A lysine on one of the target's helices sits among the polar and aromatic side chains of a nanobody, with a tryptophan close by. The target is a STAS/SEC14 domain-containing protein from Alteromonadales, or possibly one domain of it.

Target sequence: MDSHGKISFTWKKDVFELIVEDEFNEEGIDVNVPLLKQSVLNKAPKNWKRIEMWDQKVLGSPETIKKCQSIWNWFTIKGCTKTAFVVSNNIQVQVLEKYADKNSGIFLDIEKAYKWLQE

Starting nanobody: QVQLQESGGGSVQAGGSLRLSCVASGSTSNIISIDWYRQAPGKQRELVAGIFSDGVTYYGDFVKGRFTISRDNAKNTVYLQMDSLKPEDTAVYYCAADVLGPNGPSILYWGHGTQVTVSS

Co-folded model of the target and the binder:
């Protein structure tokens, strides 16, 4: 089955910045997880923060979300202390309220998300 | 203090199969993921497949569909079933365990590697 969903990422000091695009299937998570893990293992400081910018299409099945929870938990174990999700619609808010961990903030405004990460 | 022992490498013709094993010993209760990496001569080490302690698996884009990772918790062993092997899969394969440390984020432990050679 072909992979769907794209994650682009970069580091700015201690912030791991992810741009998350399109609908995801399990295969889409599978191909992105190794790239994300390698970046964290190579570049993450002892304590760091994450911001994820989700486009309007970002969504996934329950199985795909379970894979996301596993990598999100791994990020925390590897030193991620705060995560800001910048979302595009209320469905994404509802998903994150249900499945994201308690160290997360959910935002519609990217400037507010960055301010919150710096607090 | 985790030790990792790989086995199952060898030589095979293209299209063939191999099954790699990684046996973990020592203080294994804090392992949060076990990954397989590979490194071909002159190339950077790359993640092939991995499994989190909760059983969720993931695969590098180049190997998905041909390789399968699995775990036998009773034996503290992770397997990499490698099917439809290509000459491009020739590399030293390493097992790595990401282990939660007492004072912070995890520590990586590496096995010694096992050679996989795929001939045309």
């Amino acid at each position: 089955m072909d992979s769907h969903g794209k994650i682009s990422f970069t580091w700015k000091k201690d912030v791991f910045e992810l741009i998350v695009e399109d609908e995801f299937n399990e295969e889409g998570i599978d191909v992105n997880v190794p790239l994300l893990k390698q970046s964290v293992l190579n570049k993450a400081p002892k304590n760091w923060k994450r911001i994820e910018m989700w486009d309007q299409k970002v969504l996934g099945s329950p199985e795909t979300i379970k894979k996301c929870q596993s990598i999100w938990n791994w990020f925390t174990i590897k030193g991620c202390t705060k995560t800001a999700f910048v979302v595009s619609n209320n469905i994404q808010v509802q998903v994150l309220e249900k499945y994201a961990d308690k160290n997360s903030g959910i935002f519609l405004d990217i400037e507010k998300a960055y301010k919150w990460l710096q607090e | 203090q985790v030790q990792l022992q790989e086995s199952g490498g060898g030589s095979v013709q293209a299209g063939g199969s191999l099954r790699l094993s990684c046996v973990a010993s020592g203080s294994t209760s804090n392992i949060i993921s076990i990954d397989w990496y590979r490194q071909a001569p002159g190339k950077q080490r790359e993640l092939v497949a991995g499994i989190f302690s909760d059983g969720v698996t993931y695969y590098g884009d180049f190997v998905k569909g041909r390789f399968t990772i699995s775990r036998d918790n009773a034996k503290n062993t992770v397997y990499l079933q490698m099917d439809s092997l290509k000459p491009e899969d020739t590399a030293v394969y390493y097992c790595a365990a990401d282990v939660l440390g007492p004072n912070g984020p995890s520590i990586l432990y590496w096995g010694h590697g096992t050679q996989v050679t795929v001939s045309s």

Numbering runs sequentially along each chain, without an antibody scheme. That lysine is Lys37, and the tryptophan is Trp74. Every structure here, and every gain or loss in binding, is a computed estimate rather than a measurement. Each step makes one or more swaps in the nanobody and compares the result with the reference, the best design so far.

## Step 1: Y58R

Problem: Tyr58 in CDR2 lies against target Val33, Pro34 and Lys37, and hydrogen-bonds to the lysine. Which is predicted to bind more strongly, Y58R or the reference?

Solution: The reference, by far. The variant has no reliable pose. Arginine probably fails by removing the aromatic ring and bringing positive charge beside Lys37.

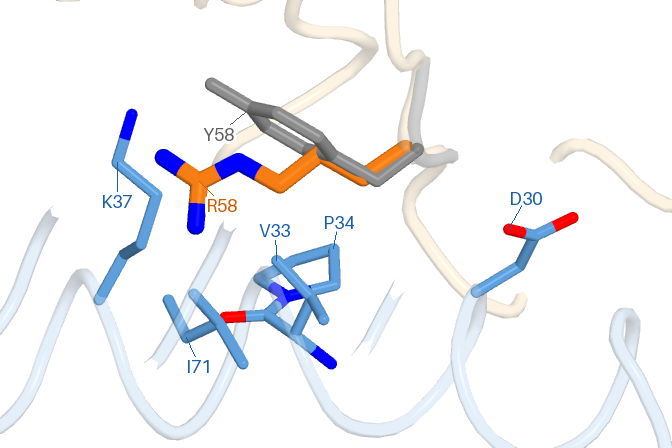
Y58R overlaid on the reference pose near target Val33, Pro34 and Lys37, with the old side chain gray, the new one orange and target residues blue. Throughout, dashed lines are the polar contacts of just the one model drawn; the text goes by what most predictions agree on, which may be fewer bonds.

## Step 2: F52Q

Problem: Phe52 in CDR2 rests against target Lys37, Ser70, Ile71 and Trp74. Does F52Q do anything to predicted binding?

Solution: Yes, it weakens it greatly, and the docking becomes uncertain. A polar amide is likely a poor substitute for a ring on this largely nonpolar patch.

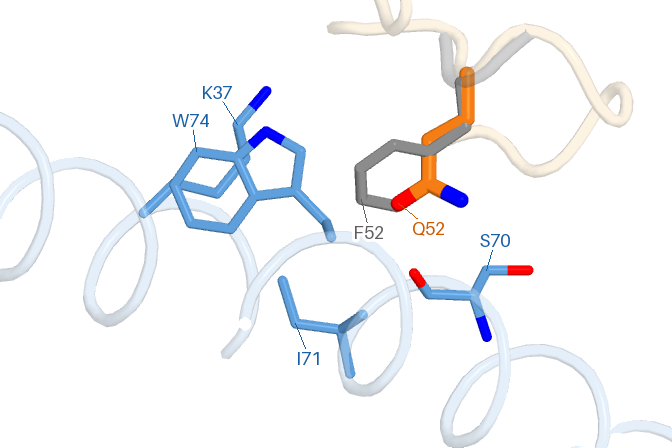
F52Q overlaid on the reference pose, beside target Ser70, Ile71 and Trp74.

## Step 3: N103Y

Problem: Asn103 in CDR3 makes no lasting contact with the target. With N103Y, would the nanobody be expected to hold on more firmly?

Solution: No, less firmly, and without a dependable pose. The contacts do not explain this loss.

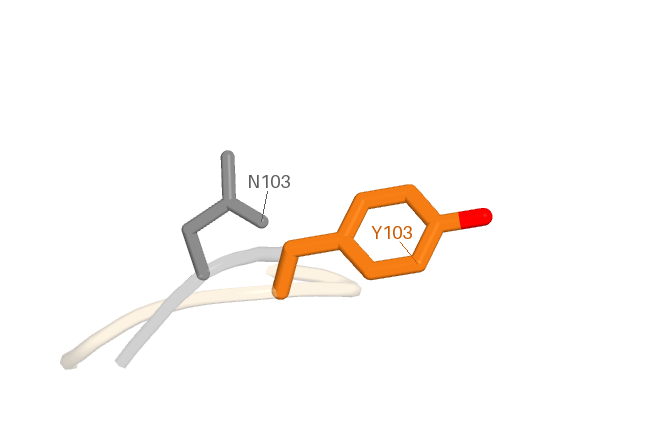
N103Y, with no target residue near enough to draw.

## Step 4: D35G

Problem: Asp35 in CDR1 forms a salt bridge with target Lys37. Is predicted binding preserved with D35G?

Solution: No, it is sharply reduced, and no clear pose emerges. Glycine cannot balance the lysine's charge, and may also loosen the nanobody's backbone.

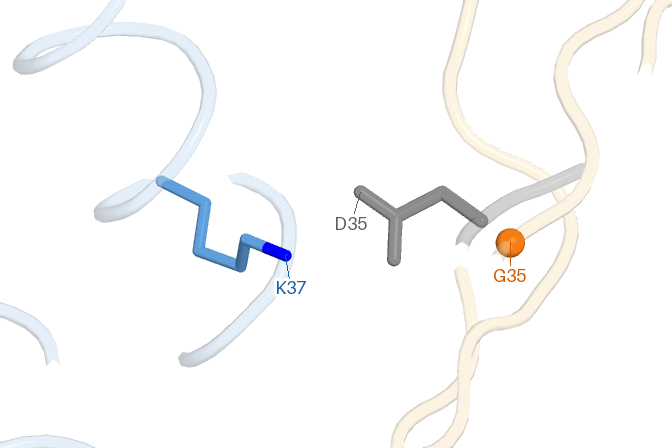
D35G overlaid on the reference pose, next to target Lys37.

## Step 5: V56R

Problem: Val56 in CDR2 leans on target Lys67 and Ser70. Is V56R a predicted improvement?

Solution: No, it is a large regression that leaves the pose unresolved. A long, positive side chain is probably unwelcome next to Lys67.

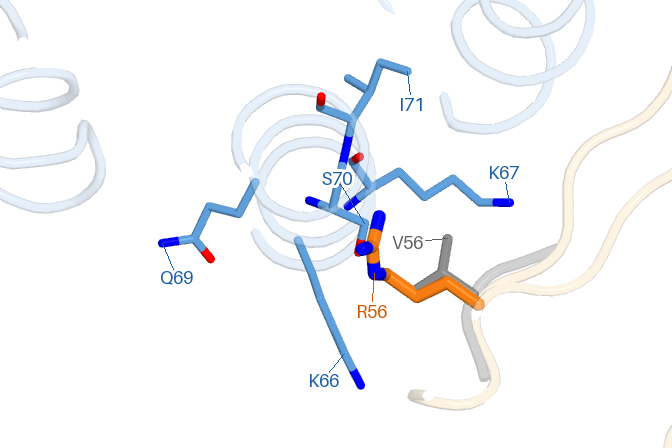
V56R overlaid on the reference pose, near target Lys66, Lys67 and Ser70.

## Step 6: L108H

Problem: Leu108 in CDR3 sits against target Leu41. How does L108H rank against the reference in predicted binding?

Solution: Far below it, with no trustworthy placement on the target. The leucine pair likely forms a hydrophobic contact that polar histidine cannot reproduce.

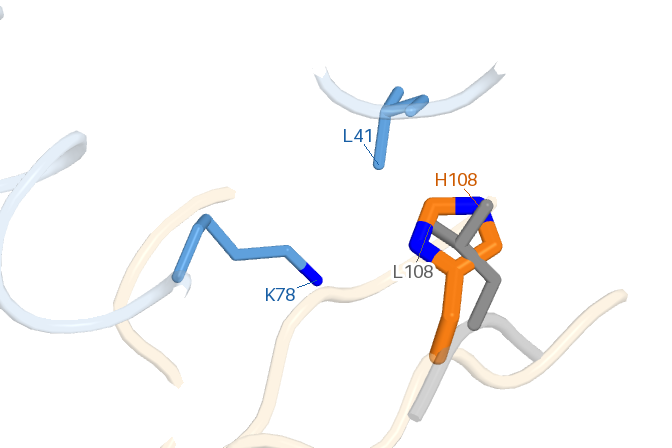
L108H with target Leu41 and Lys78.

## Step 7: S33R and L108P

Problem: Ser33 in CDR1 hydrogen-bonds to target Lys37, and Leu108 covers target Leu41. Do S33R and L108P together affect predicted binding?

Solution: Yes, they weaken it severely, and the pose is uncertain. Arginine may repel Lys37, while proline may distort CDR3 and give up the leucine contact. Either could be responsible.

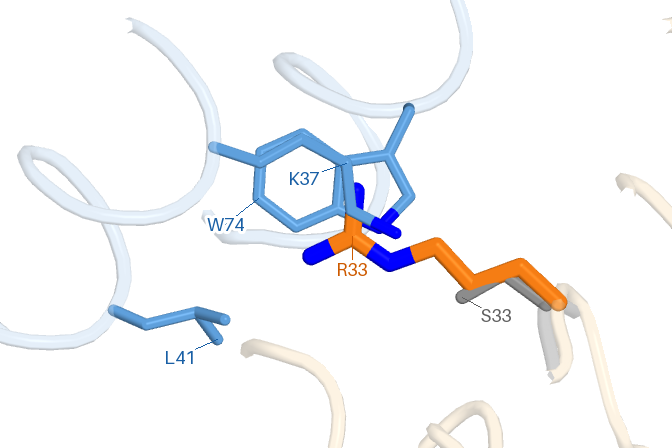
S33R overlaid on the reference pose, near target Lys37, Leu41 and Trp74.

## Step 8: V56I and P105R

Problem: Val56 contacts target Lys67 and Ser70, while Pro105 in CDR3 only grazes target Lys46 and Ile77. Would V56I with P105R be expected to grip more firmly?

Solution: Yes, more firmly, and this variant becomes the reference. Ile56 rests on Lys67 alone. Arg105 hydrogen-bonds to target Asn47 and the backbone of Lys46, and lies against target Gly79.

The nanobody's Leu100 and Ser106 now press on Ile77, with Ser106 adding a backbone-to-backbone hydrogen bond. Its Ile32 loses contact with target Trp74, and its Asp98 stops packing against target Lys78. Better anchoring of CDR3 is a plausible cause of the gain, but neither swap is tested alone.

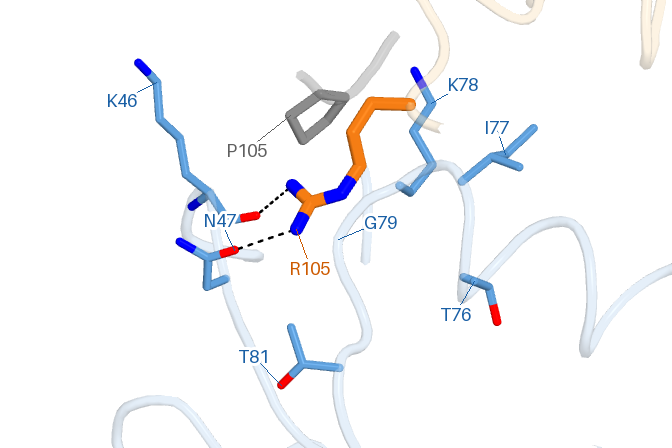
P105R among target Lys46, Asn47, Ile77 and Gly79.

## Step 9: Y58D

Problem: Tyr58 now lies against target Asp30 as well as Val33, Pro34 and Lys37, and still hydrogen-bonds to the lysine. Does predicted binding survive Y58D?

Solution: No, it falls steeply, with no settled pose. Aspartate could pair with Lys37, but it lacks the ring and may repel Asp30. Since both charges fail here, the flat packing surface probably matters more than charge.

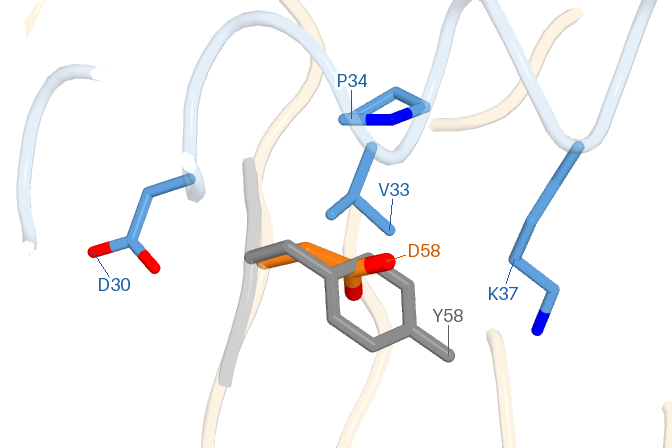
Y58D overlaid on the reference pose, near target Asp30, Pro34 and Lys37.

## Step 10: I32V and Y59L

Problem: Ile32 in CDR1 contacts target Ile77, and Tyr59 in CDR2 merely brushes target Asp30, Val31 and Pro34. Does I32V with Y59L improve predicted binding?

Solution: Yes, and both swaps enter the reference. Val32 keeps the Ile77 contact, and Leu59 stays just as peripheral as the tyrosine. These contacts neither explain the gain nor show which swap supplies it.

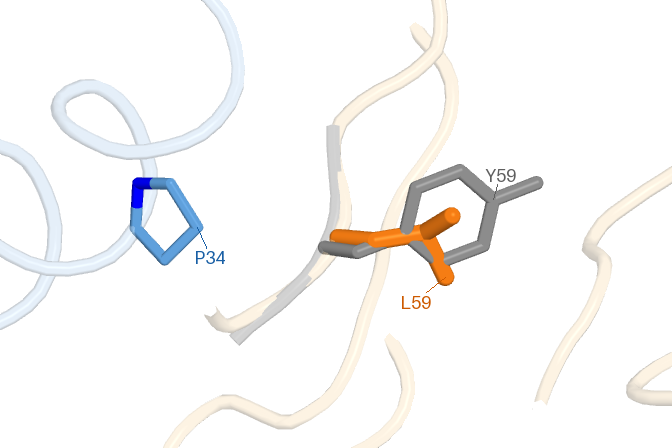
Y59L beside target Pro34.

## Step 11: Y58H

Problem: Tyr58 spans target Asp30, Val33, Pro34 and Lys37, with its hydrogen bond to the lysine. Which should bind more strongly in the model, Y58H or the reference?

Solution: The reference, though the gap is smaller than with arginine or aspartate. His58 keeps the hydrogen bond and the packing on Val33, Pro34 and Lys37, but loses Asp30. The nanobody's Ser33 loses its bond to Lys37, while its own Tyr37 gains contact with target Leu41. A smaller ring seems to do only part of tyrosine's job.

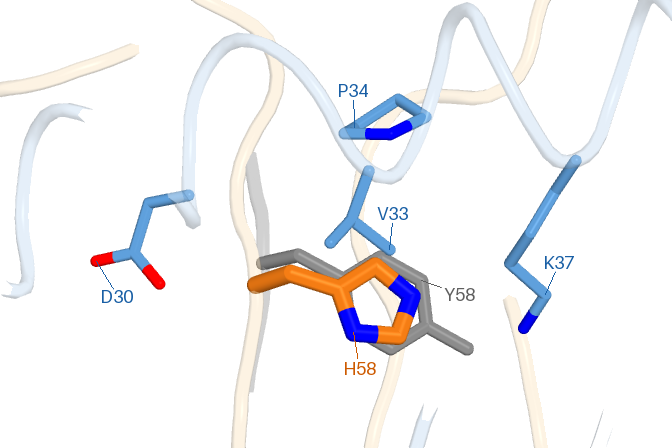
Y58H with target Asp30, Val33, Pro34 and Lys37.

## Step 12: F52M and R105S

Problem: Phe52 contacts target Ser70, Ile71 and Trp74, and Arg105 engages target Lys46, Asn47 and Gly79. Does F52M with R105S change predicted binding?

Solution: Yes, it is much weaker, and the docking is unreliable. Methionine is nonpolar but has no flat face, and serine is probably too short for arginine's hydrogen bonds. The two effects cannot be separated.

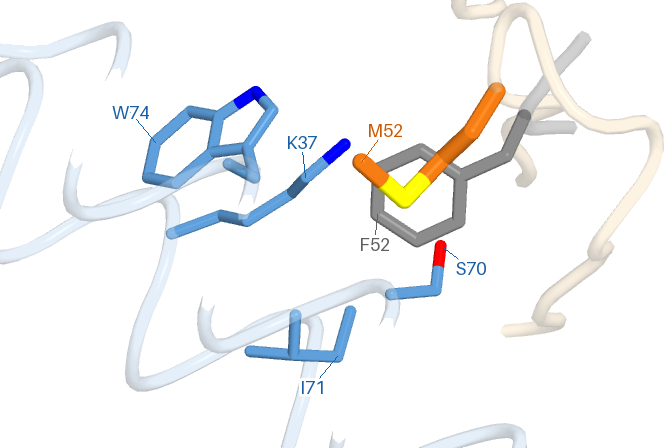
F52M overlaid near target Ser70, Ile71 and Trp74.

## Step 13: G104I and S106T

Problem: In CDR3, Gly104 skims target Thr76 and Ile77. Ser106 nestles against Ile77, bonds to it backbone to backbone, and hydrogen-bonds to target Lys78. Would G104I with S106T give a firmer predicted hold?

Solution: No, a far weaker one, without a convincing pose. Both new residues branch next to the backbone, so either might strain or crowd this close-fitting loop.

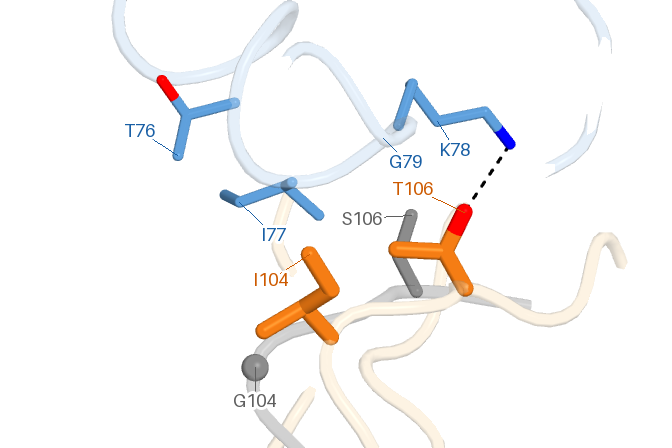
S106T and G104I beside target Thr76, Ile77 and Lys78.

## Step 14: T57P and G104D

Problem: Thr57 in CDR2 now has only slight contact with target Asp30 and Lys67, as does Gly104 with target Thr76 and Ile77. Is predicted binding preserved with T57P and G104D?

Solution: No, it is reduced. Both new residues stay marginal to the same neighbors, so the contacts offer no explanation. Adding proline or removing glycine could restrict the backbone unfavorably.

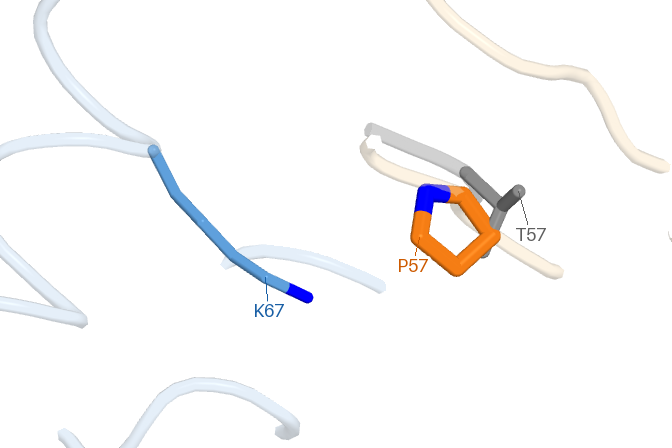
T57P near target Lys67.

## Step 15: L59S

Problem: Leu59 sits at the fringe of target Asp30, Val31 and Pro34. Is L59S an improvement in predicted binding?

Solution: Yes, and it joins the reference. Ser59 makes the same faint contacts, so they do not account for the gain. A small polar residue may simply suit this edge better than a larger nonpolar one.

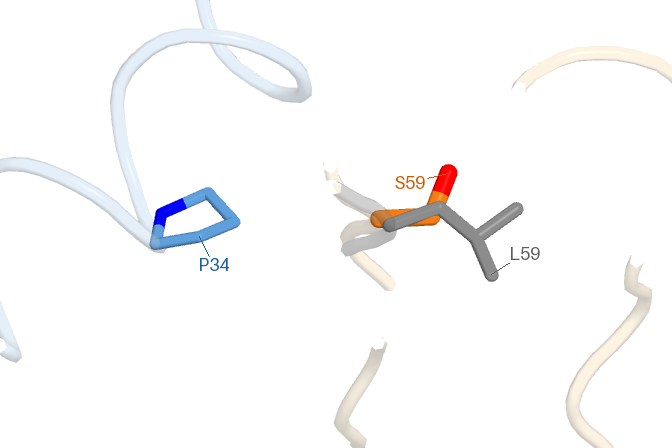
L59S beside target Pro34.

## Step 16: G104F and R105L

Problem: Gly104 just reaches target Ile77, while Arg105 hydrogen-bonds to target Asn47 and the Lys46 backbone and rests on target Gly79. How does G104F with R105L rank against the reference in predicted binding?

Solution: Much lower, and its pose is in doubt. Leucine's side chain cannot make those hydrogen bonds, and phenylalanine may crowd the loop. Neither swap can be blamed alone.

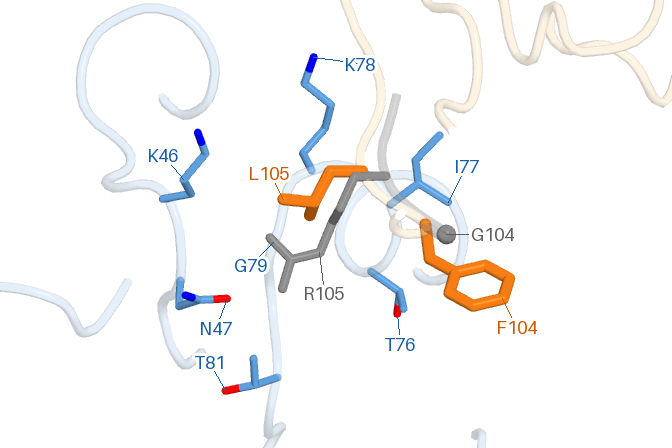
R105L and G104F near target Lys46, Asn47, Ile77 and Gly79.

## The resulting design

The best design comes from step 15 and differs from the start by I32V, V56I, Y59S and P105R. It is predicted to bind far better than the starting nanobody, with a confidently modelled interface.

Final nanobody: QVQLQESGGGSVQAGGSLRLSCVASGSTSNIVSIDWYRQAPGKQRELVAGIFSDGITYSGDFVKGRFTISRDNAKNTVYLQMDSLKPEDTAVYYCAADVLGPNGRSILYWGHGTQVTVSS

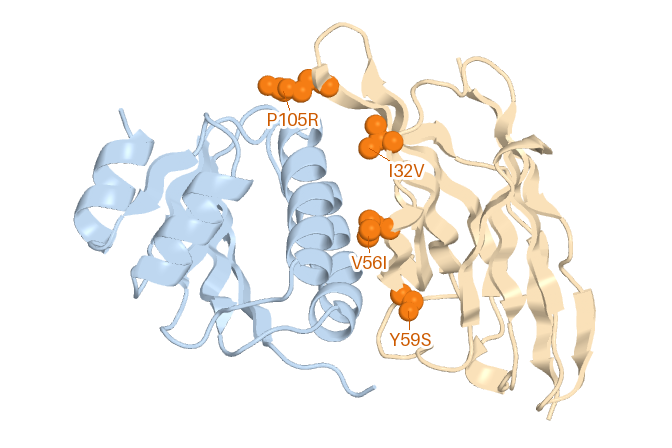
The whole final complex, with the target pale blue, the nanobody pale orange and side chains that differ from the start as orange spheres.

## What this target wants

The predictions favor surrounding target Lys37 with the nanobody's acidic Asp35 and hydrogen-bonding Ser33 and Tyr58. They favor aromatic Phe52 against target Ile71 and Trp74, Leu108 against target Leu41, and an aliphatic residue at position 56 against target Lys67.

In CDR3, the favored design uses Arg105 to reach target Lys46 and Asn47, Ser106 to lie along target Ile77, and Asp98 to bond with target Trp74 and Lys78. The evidence for positions 33, 105 and 106 comes only from paired swaps, and Asp98 is never varied. At the nanobody's peripheral position 59, serine is preferred to leucine.

The predictions argue against placing positive charge beside target Lys37 or Lys67, giving up the nanobody's rings at 52 and 58, or replacing its Leu108 with histidine. Glycine also looks safest at position 104, although every replacement there comes with another swap.